Scientist: The target is a DUF982 domain-containing protein from Hyphomicrobiales, possibly just one domain of it: MQQQDRPEASQIVWLTPVDLHIEGQGHRILRGPCDALCYLVHEWSSIHGLYYERAKQSCIEALHHTRCAEEARRDVLSAVEHSADQTSH

The starting binder is a nanobody, numbered sequentially along its chain: QVQLVESGGGLVQAGGSLRLSCAASGSDFILISMGWYRQAPGKQRDFLAVITFGGSTNYADSVKGRFTISRDNAKNTAYLQMNSLKVEDTAVYYCAALTLEDLDKLYWGQGTQVTVSS

Structure prediction before any mutation:
């Protein structure tokens, strides 16, 4: 029973997209927790610290409708900010 | 629950092109995204490209402009078109997928060897 429907979870969007400025690549736009989770699992190159794990879990919970999508947005921003601070110094 | 099979690897001369395919099969899965990675001997597995179900793409700097990821949703298949190949592109290439049913991990294929000769 194979289902290839567009997942409702991928339609969850934030009021304001996250706009990541990645040196050498311009802007990476994350429209919601699905985009963010894809970024965290495929493209993340930094250490998987506590902020990373929290952001990942929050995105998963938002996609399952057990956490507010805007809370997941905040957690993603925190993970990015702490990763950039560590790498910039 | 889902299996990924890469194909299209082989030997190619530098400057040449190669197209890799990754077919997903199984039961009761919904693809969120598919990605391509590579691992050269003695190195870590490196991210190359990702495509989401909606068609958004992103690339590692090292392959941007030379590699193109695409997908065929009806076939649950992702493709990696590799142009202007260099000896340093020699590696085992892996496909990965994120599914709605198992959002906390990636599924991996067994890999396909690409060898670029000068």

Where does it sit?

Colleague: Mainly against the target's helices, around L37, C38, V41, H42, E43 and I60, using all three CDR loops and some framework. Every structure and outcome here is a prediction, with no experiment behind it.

Scientist: We compare each design with the parent sequence, the best so far. What does S33N do in CDR1?

Colleague: It is predicted to be strongly deleterious. Binder S33 hydrogen-bonds to target H42, and with asparagine no reliable pose emerges. The longer side chain may not fit there.

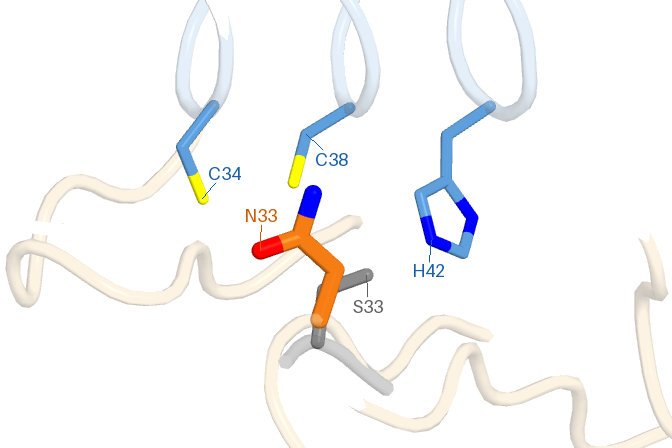
S33N overlaid on the parent's pose near target C38 and H42, with the old side chain gray, the new one orange and target residues blue. Here and below, any dashes link polar atoms that lie close in one sampled model; only those that persist from model to model count as bonds in the text.

Scientist: And F53T, in CDR2?

Colleague: Predicted affinity falls sharply. The phenylalanine rests against target R6 and P7, while the threonine design has no dependable placement. A small polar group probably cannot replace that broad ring.

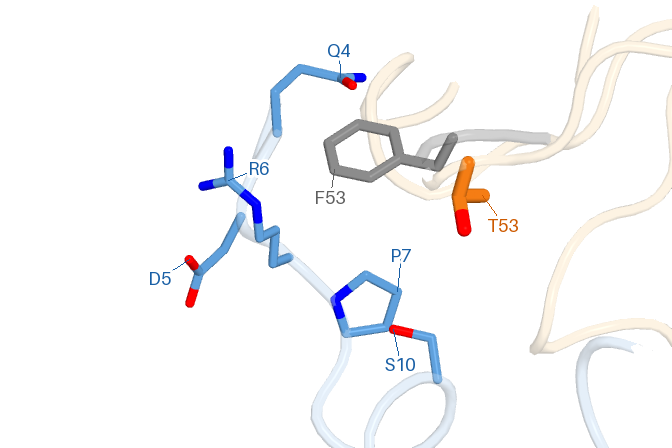
F53T overlaid on the parent's pose near target R6 and P7.

Scientist: What about N58R, in the same loop?

Colleague: It is predicted to impair binding. Asparagine hydrogen-bonds to target E43 and lies against R28. Arginine makes a salt bridge with E43 but brings its positive charge near R28, which may outweigh the gain.

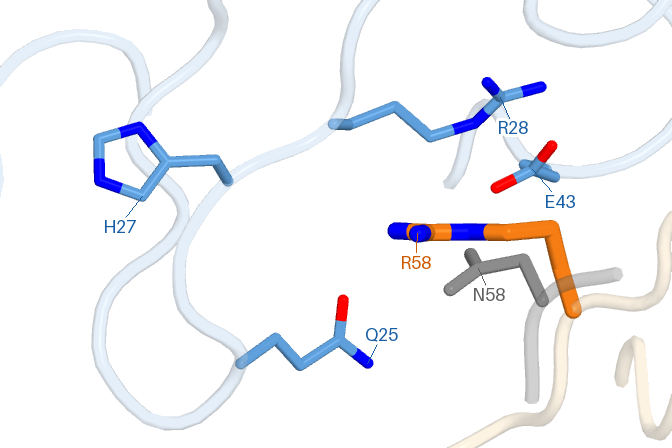
N58R with target R28 and E43.

Scientist: How does T52S fare, also in CDR2?

Colleague: It is predicted to destabilize the complex. Threonine only grazes target C38, and serine finds a hydrogen bond to target D35. However, binder Y37 loses its bond to the backbone of target H42, possibly a poor trade.

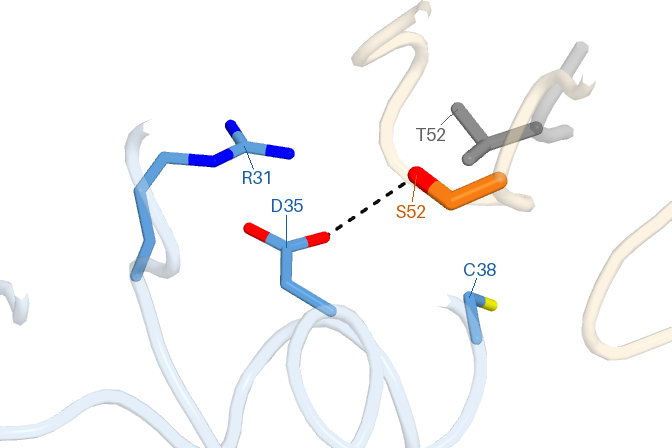
T52S with target D35 and C38.

Scientist: And F53W?

Colleague: It is predicted to be beneficial and joins the parent sequence. Tryptophan meets the same target residues, R6 and P7. Its larger ring plausibly covers them better, consistent with threonine's poor showing.

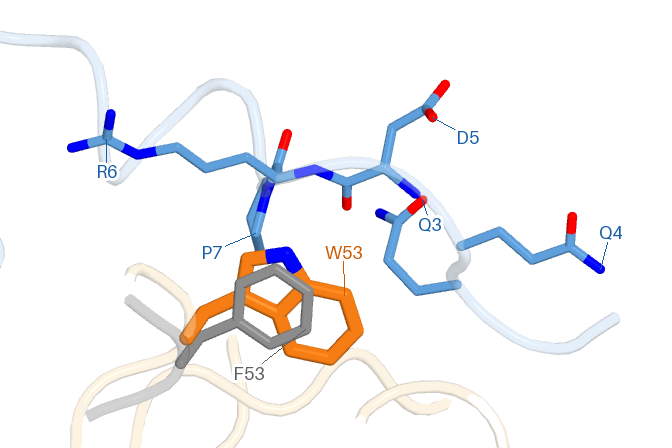
F53W with target R6 and P7.

Scientist: What happens with A96T, at the base of CDR3?

Colleague: Predicted affinity falls. Alanine scarcely reaches target H42, whereas threonine hydrogen-bonds to it. But binder Y37 loses a bond to that histidine, and binder K64 loses one to the backbone of target Q25. The new bond seems to come at the expense of existing ones.

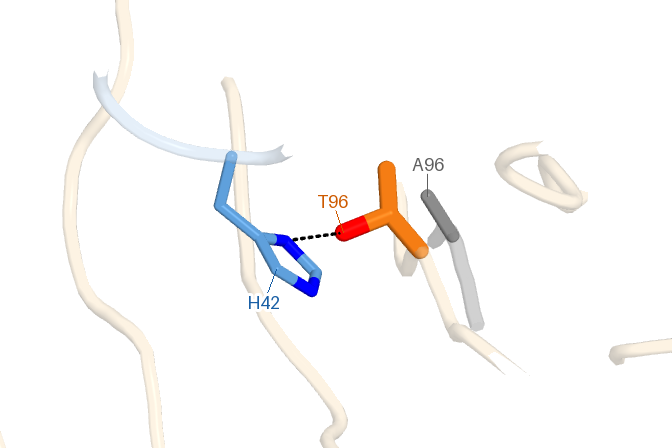
A96T with target H42.

Scientist: What does S33N do with W53 in place?

Colleague: It is again predicted to impair binding severely. The serine that bonds to target H42 is gone and no trustworthy pose results, so W53 does not compensate.

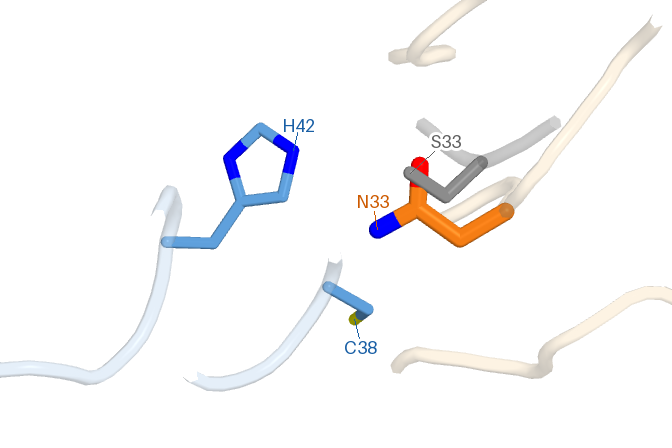
S33N with target C38 and H42.

Scientist: How about L103R, in CDR3?

Colleague: It is predicted to destabilize the complex greatly. Leucine nestles among target L37, I60, L63 and H64, and with arginine the binder's position becomes uncertain. That largely hydrophobic patch is probably a poor home for a charge.

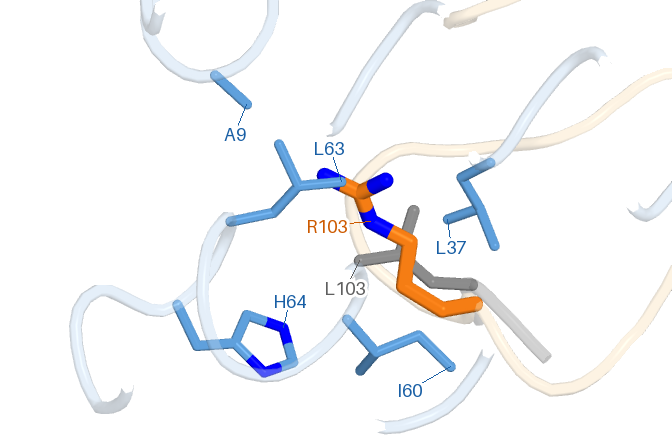
L103R overlaid on the parent's pose near target L37, I60, L63 and H64.

Scientist: And S56R, in CDR2?

Colleague: Predicted affinity rises, so the parent sequence now carries F53W+S56R. Serine just brushes target R31. Arginine lies against it and forms a salt bridge with target D35. Like charges come close, as with N58R, but here the added packing and attraction apparently prevail.

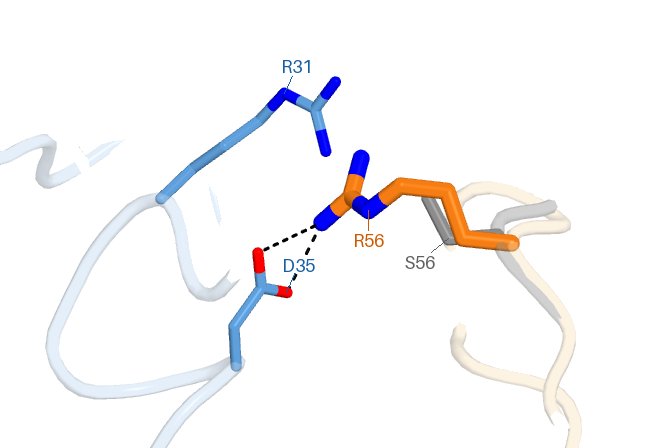
S56R with target R31 and D35.

Scientist: What comes of G35Y, in CDR1?

Colleague: It is predicted to be highly deleterious. Glycine makes only glancing contact with target H42, and tyrosine leaves no convincing pose. The ring may fill space that the histidine needs.

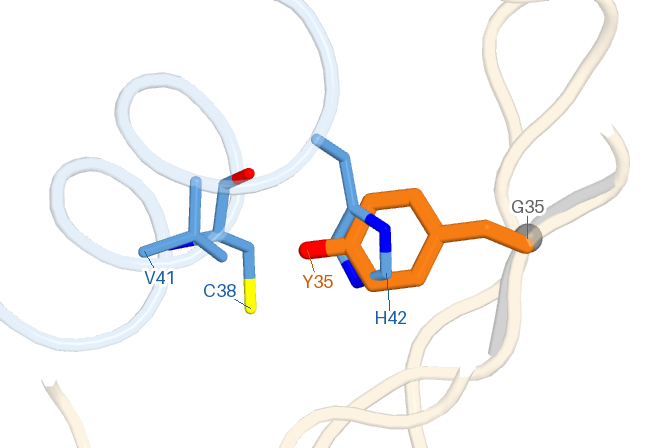
G35Y overlaid on the parent's pose near target V41 and H42.

Scientist: And S33T?

Colleague: It is predicted to impair binding. Threonine keeps serine's bond to target H42 and its packing with C38 and H42, and binder I32, V50 and T52 gain contacts. Yet binder D104 loses its backbone hydrogen bond to target K56. Even one extra methyl may nudge the interface.

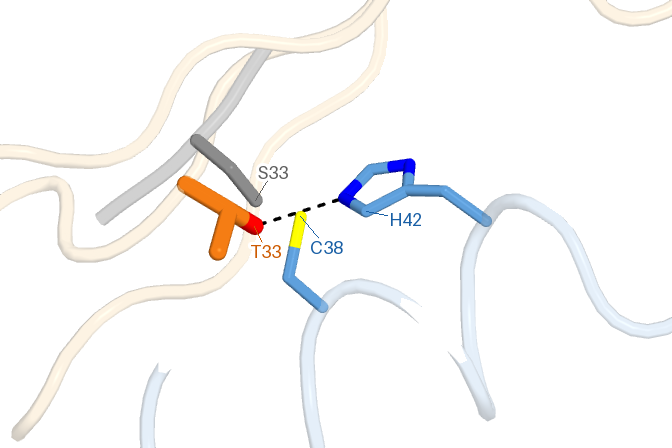
S33T with target C38 and H42.

Scientist: What does L100V do in CDR3?

Colleague: Predicted affinity drops steeply. Leucine touches target R6, valine touches P7 instead, and binder S33 loses contact with target C38. Shorter reach may matter, though these changes hardly explain so large a drop.

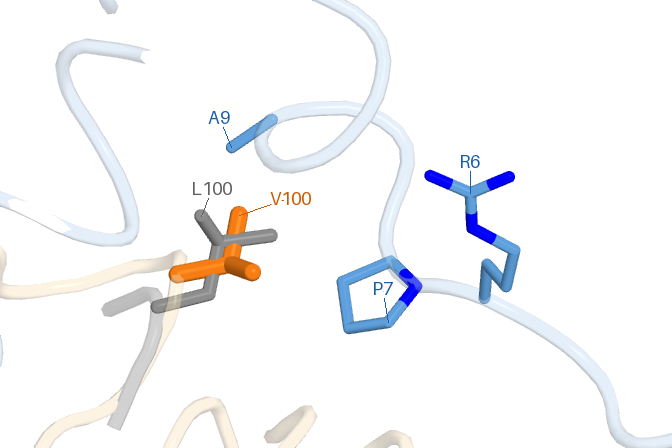
L100V with target R6 and P7.

Scientist: And L106M, further along that loop?

Colleague: It is predicted to destabilize the complex substantially. Leucine covers target V41 and H42, but methionine keeps only H42. Although binder R56 gains packing on target D35, the bond from binder D104 to target K56 disappears. Leucine's branched shape probably braces this region better.

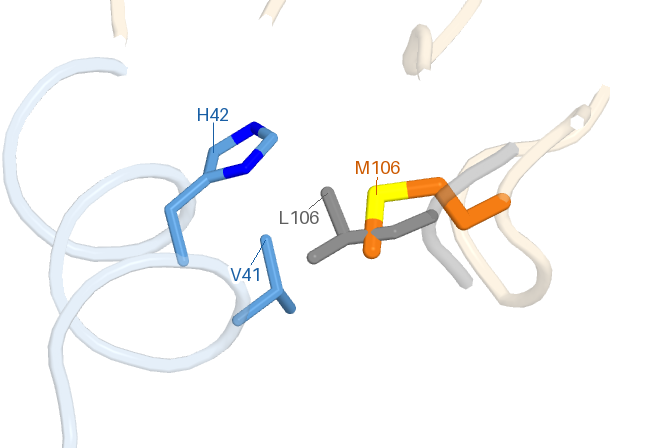
L106M with target V41 and H42.

Scientist: How does I32Q fare, in CDR1?

Colleague: It is predicted to be deleterious. Isoleucine lightly touches target C34 and C38, whereas glutamine skims target E53 and Q57 in a different pose. With the whole binder repositioned, local contacts cannot settle the cause.

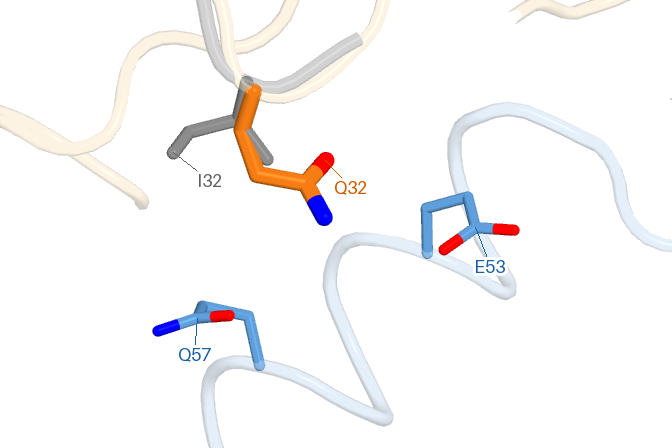
I32Q near target E53 and Q57, with the old binder overlaid on the new pose.

Scientist: What about G35R?

Colleague: Predicted affinity falls a long way. Unlike glycine, arginine presses on target H42 and hydrogen-bonds to it, but the pose shifts. Binder S33 and Y37 each lose a bond to H42, and S33 leaves target C38. A new contact between binder L100 and target L63 apparently cannot make up for that.

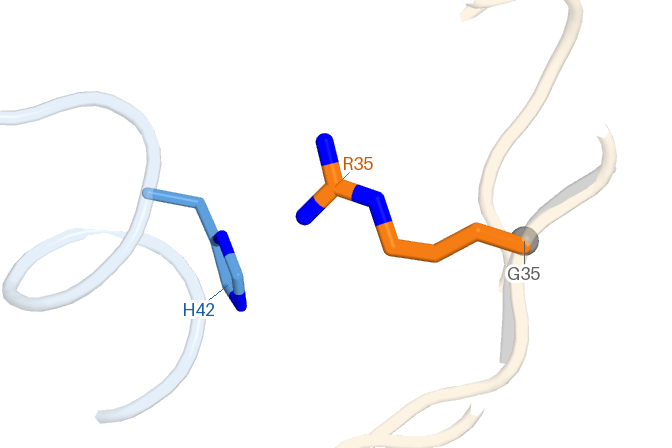
G35R near target H42, with the old binder overlaid on the new pose.

Scientist: And L98M, in CDR3?

Colleague: It is predicted to impair binding. Methionine keeps leucine's contacts with target L37 and V41 and adds C38, while binder W53 gains target S10. The contacts do not explain the decline, though methionine's flexibility could carry a cost.

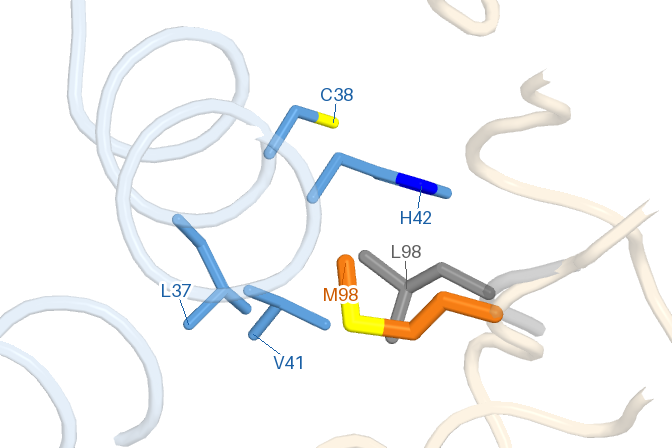
L98M with target L37, C38 and V41.

Scientist: What happens with G35Q?

Colleague: It is predicted to destabilize the complex severely, and no credible pose is found. Aromatic, charged and neutral polar replacements all fare badly, suggesting that glycine's value is the room it leaves for target H42.

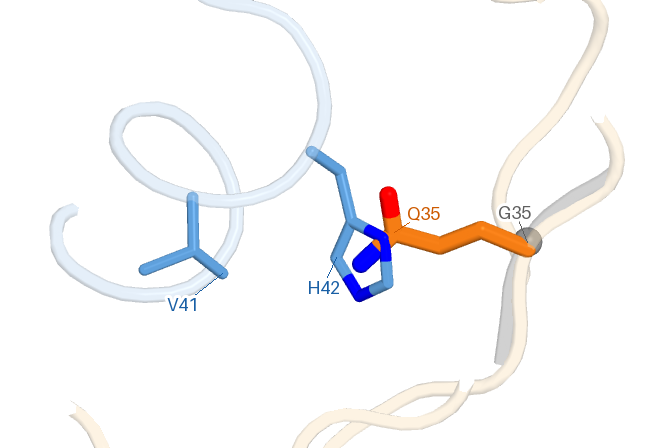
G35Q overlaid on the parent's pose near target V41 and H42.

Scientist: And L103T?

Colleague: It is predicted to be strongly deleterious, with the binder's placement unresolved. Threonine is probably too short and polar to replace leucine against target L37, I60, L63 and H64. Taken with L103R, this points to a need for hydrophobic bulk.

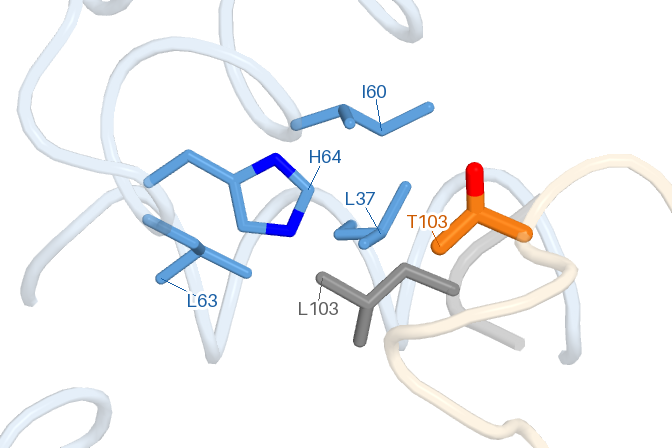
L103T with target L37, I60, L63 and H64.

Scientist: How does L100W fare?

Colleague: It is predicted to improve binding and is kept. Where leucine touches target R6, tryptophan rests on target A9, L63 and H64, extending coverage of the patch beside binder L103. Given the valine result, size and reach seem to count here.

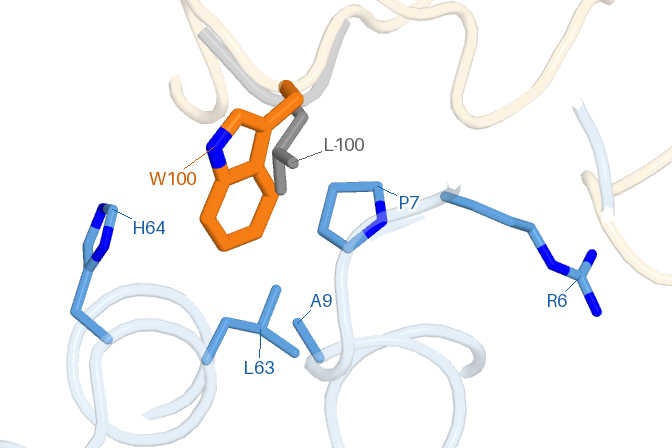
L100W with target R6, A9, L63 and H64.

Scientist: Which design is best overall?

Colleague: F53W+S56R+L100W, with a confidently modelled interface and predicted binding far better than at the start: QVQLVESGGGLVQAGGSLRLSCAASGSDFILISMGWYRQAPGKQRDFLAVITWGGRTNYADSVKGRFTISRDNAKNTAYLQMNSLKVEDTAVYYCAALTWEDLDKLYWGQGTQVTVSS

In this complex, binder R56 still lies against target R31, but its salt bridge to D35 and the packing of W53 are no longer evident. Those explanations therefore remain tentative.

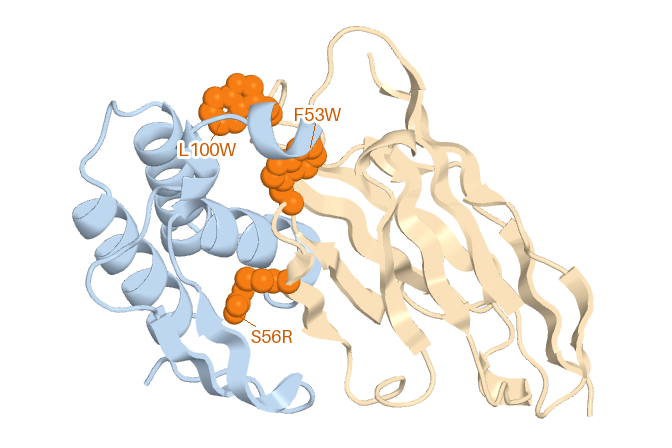
The final complex, with the target pale blue, the binder pale orange and the side chains that differ from the start as orange spheres.

Scientist: So what does this target want from a binder?

Colleague: The predictions favor an undisturbed setting for target H42: binder S33 and Y37 supply hydrogen bonds, while G35 and A96 stay small. They favor leucines at binder 98, 103 and 106 against target L37, V41, I60 and L63, with binder D104's backbone bonded to target K56. Binder 53 and 100 suit large aromatics, 56 suits arginine, and 58 suits neutral asparagine between target R28 and E43. Binder I32 and T52 are better kept than swapped for glutamine and serine.

They disfavor crowding target H42, putting polar side chains at binder 103, shrinking binder 53 or 100, and gaining a hydrogen bond at the cost of established ones.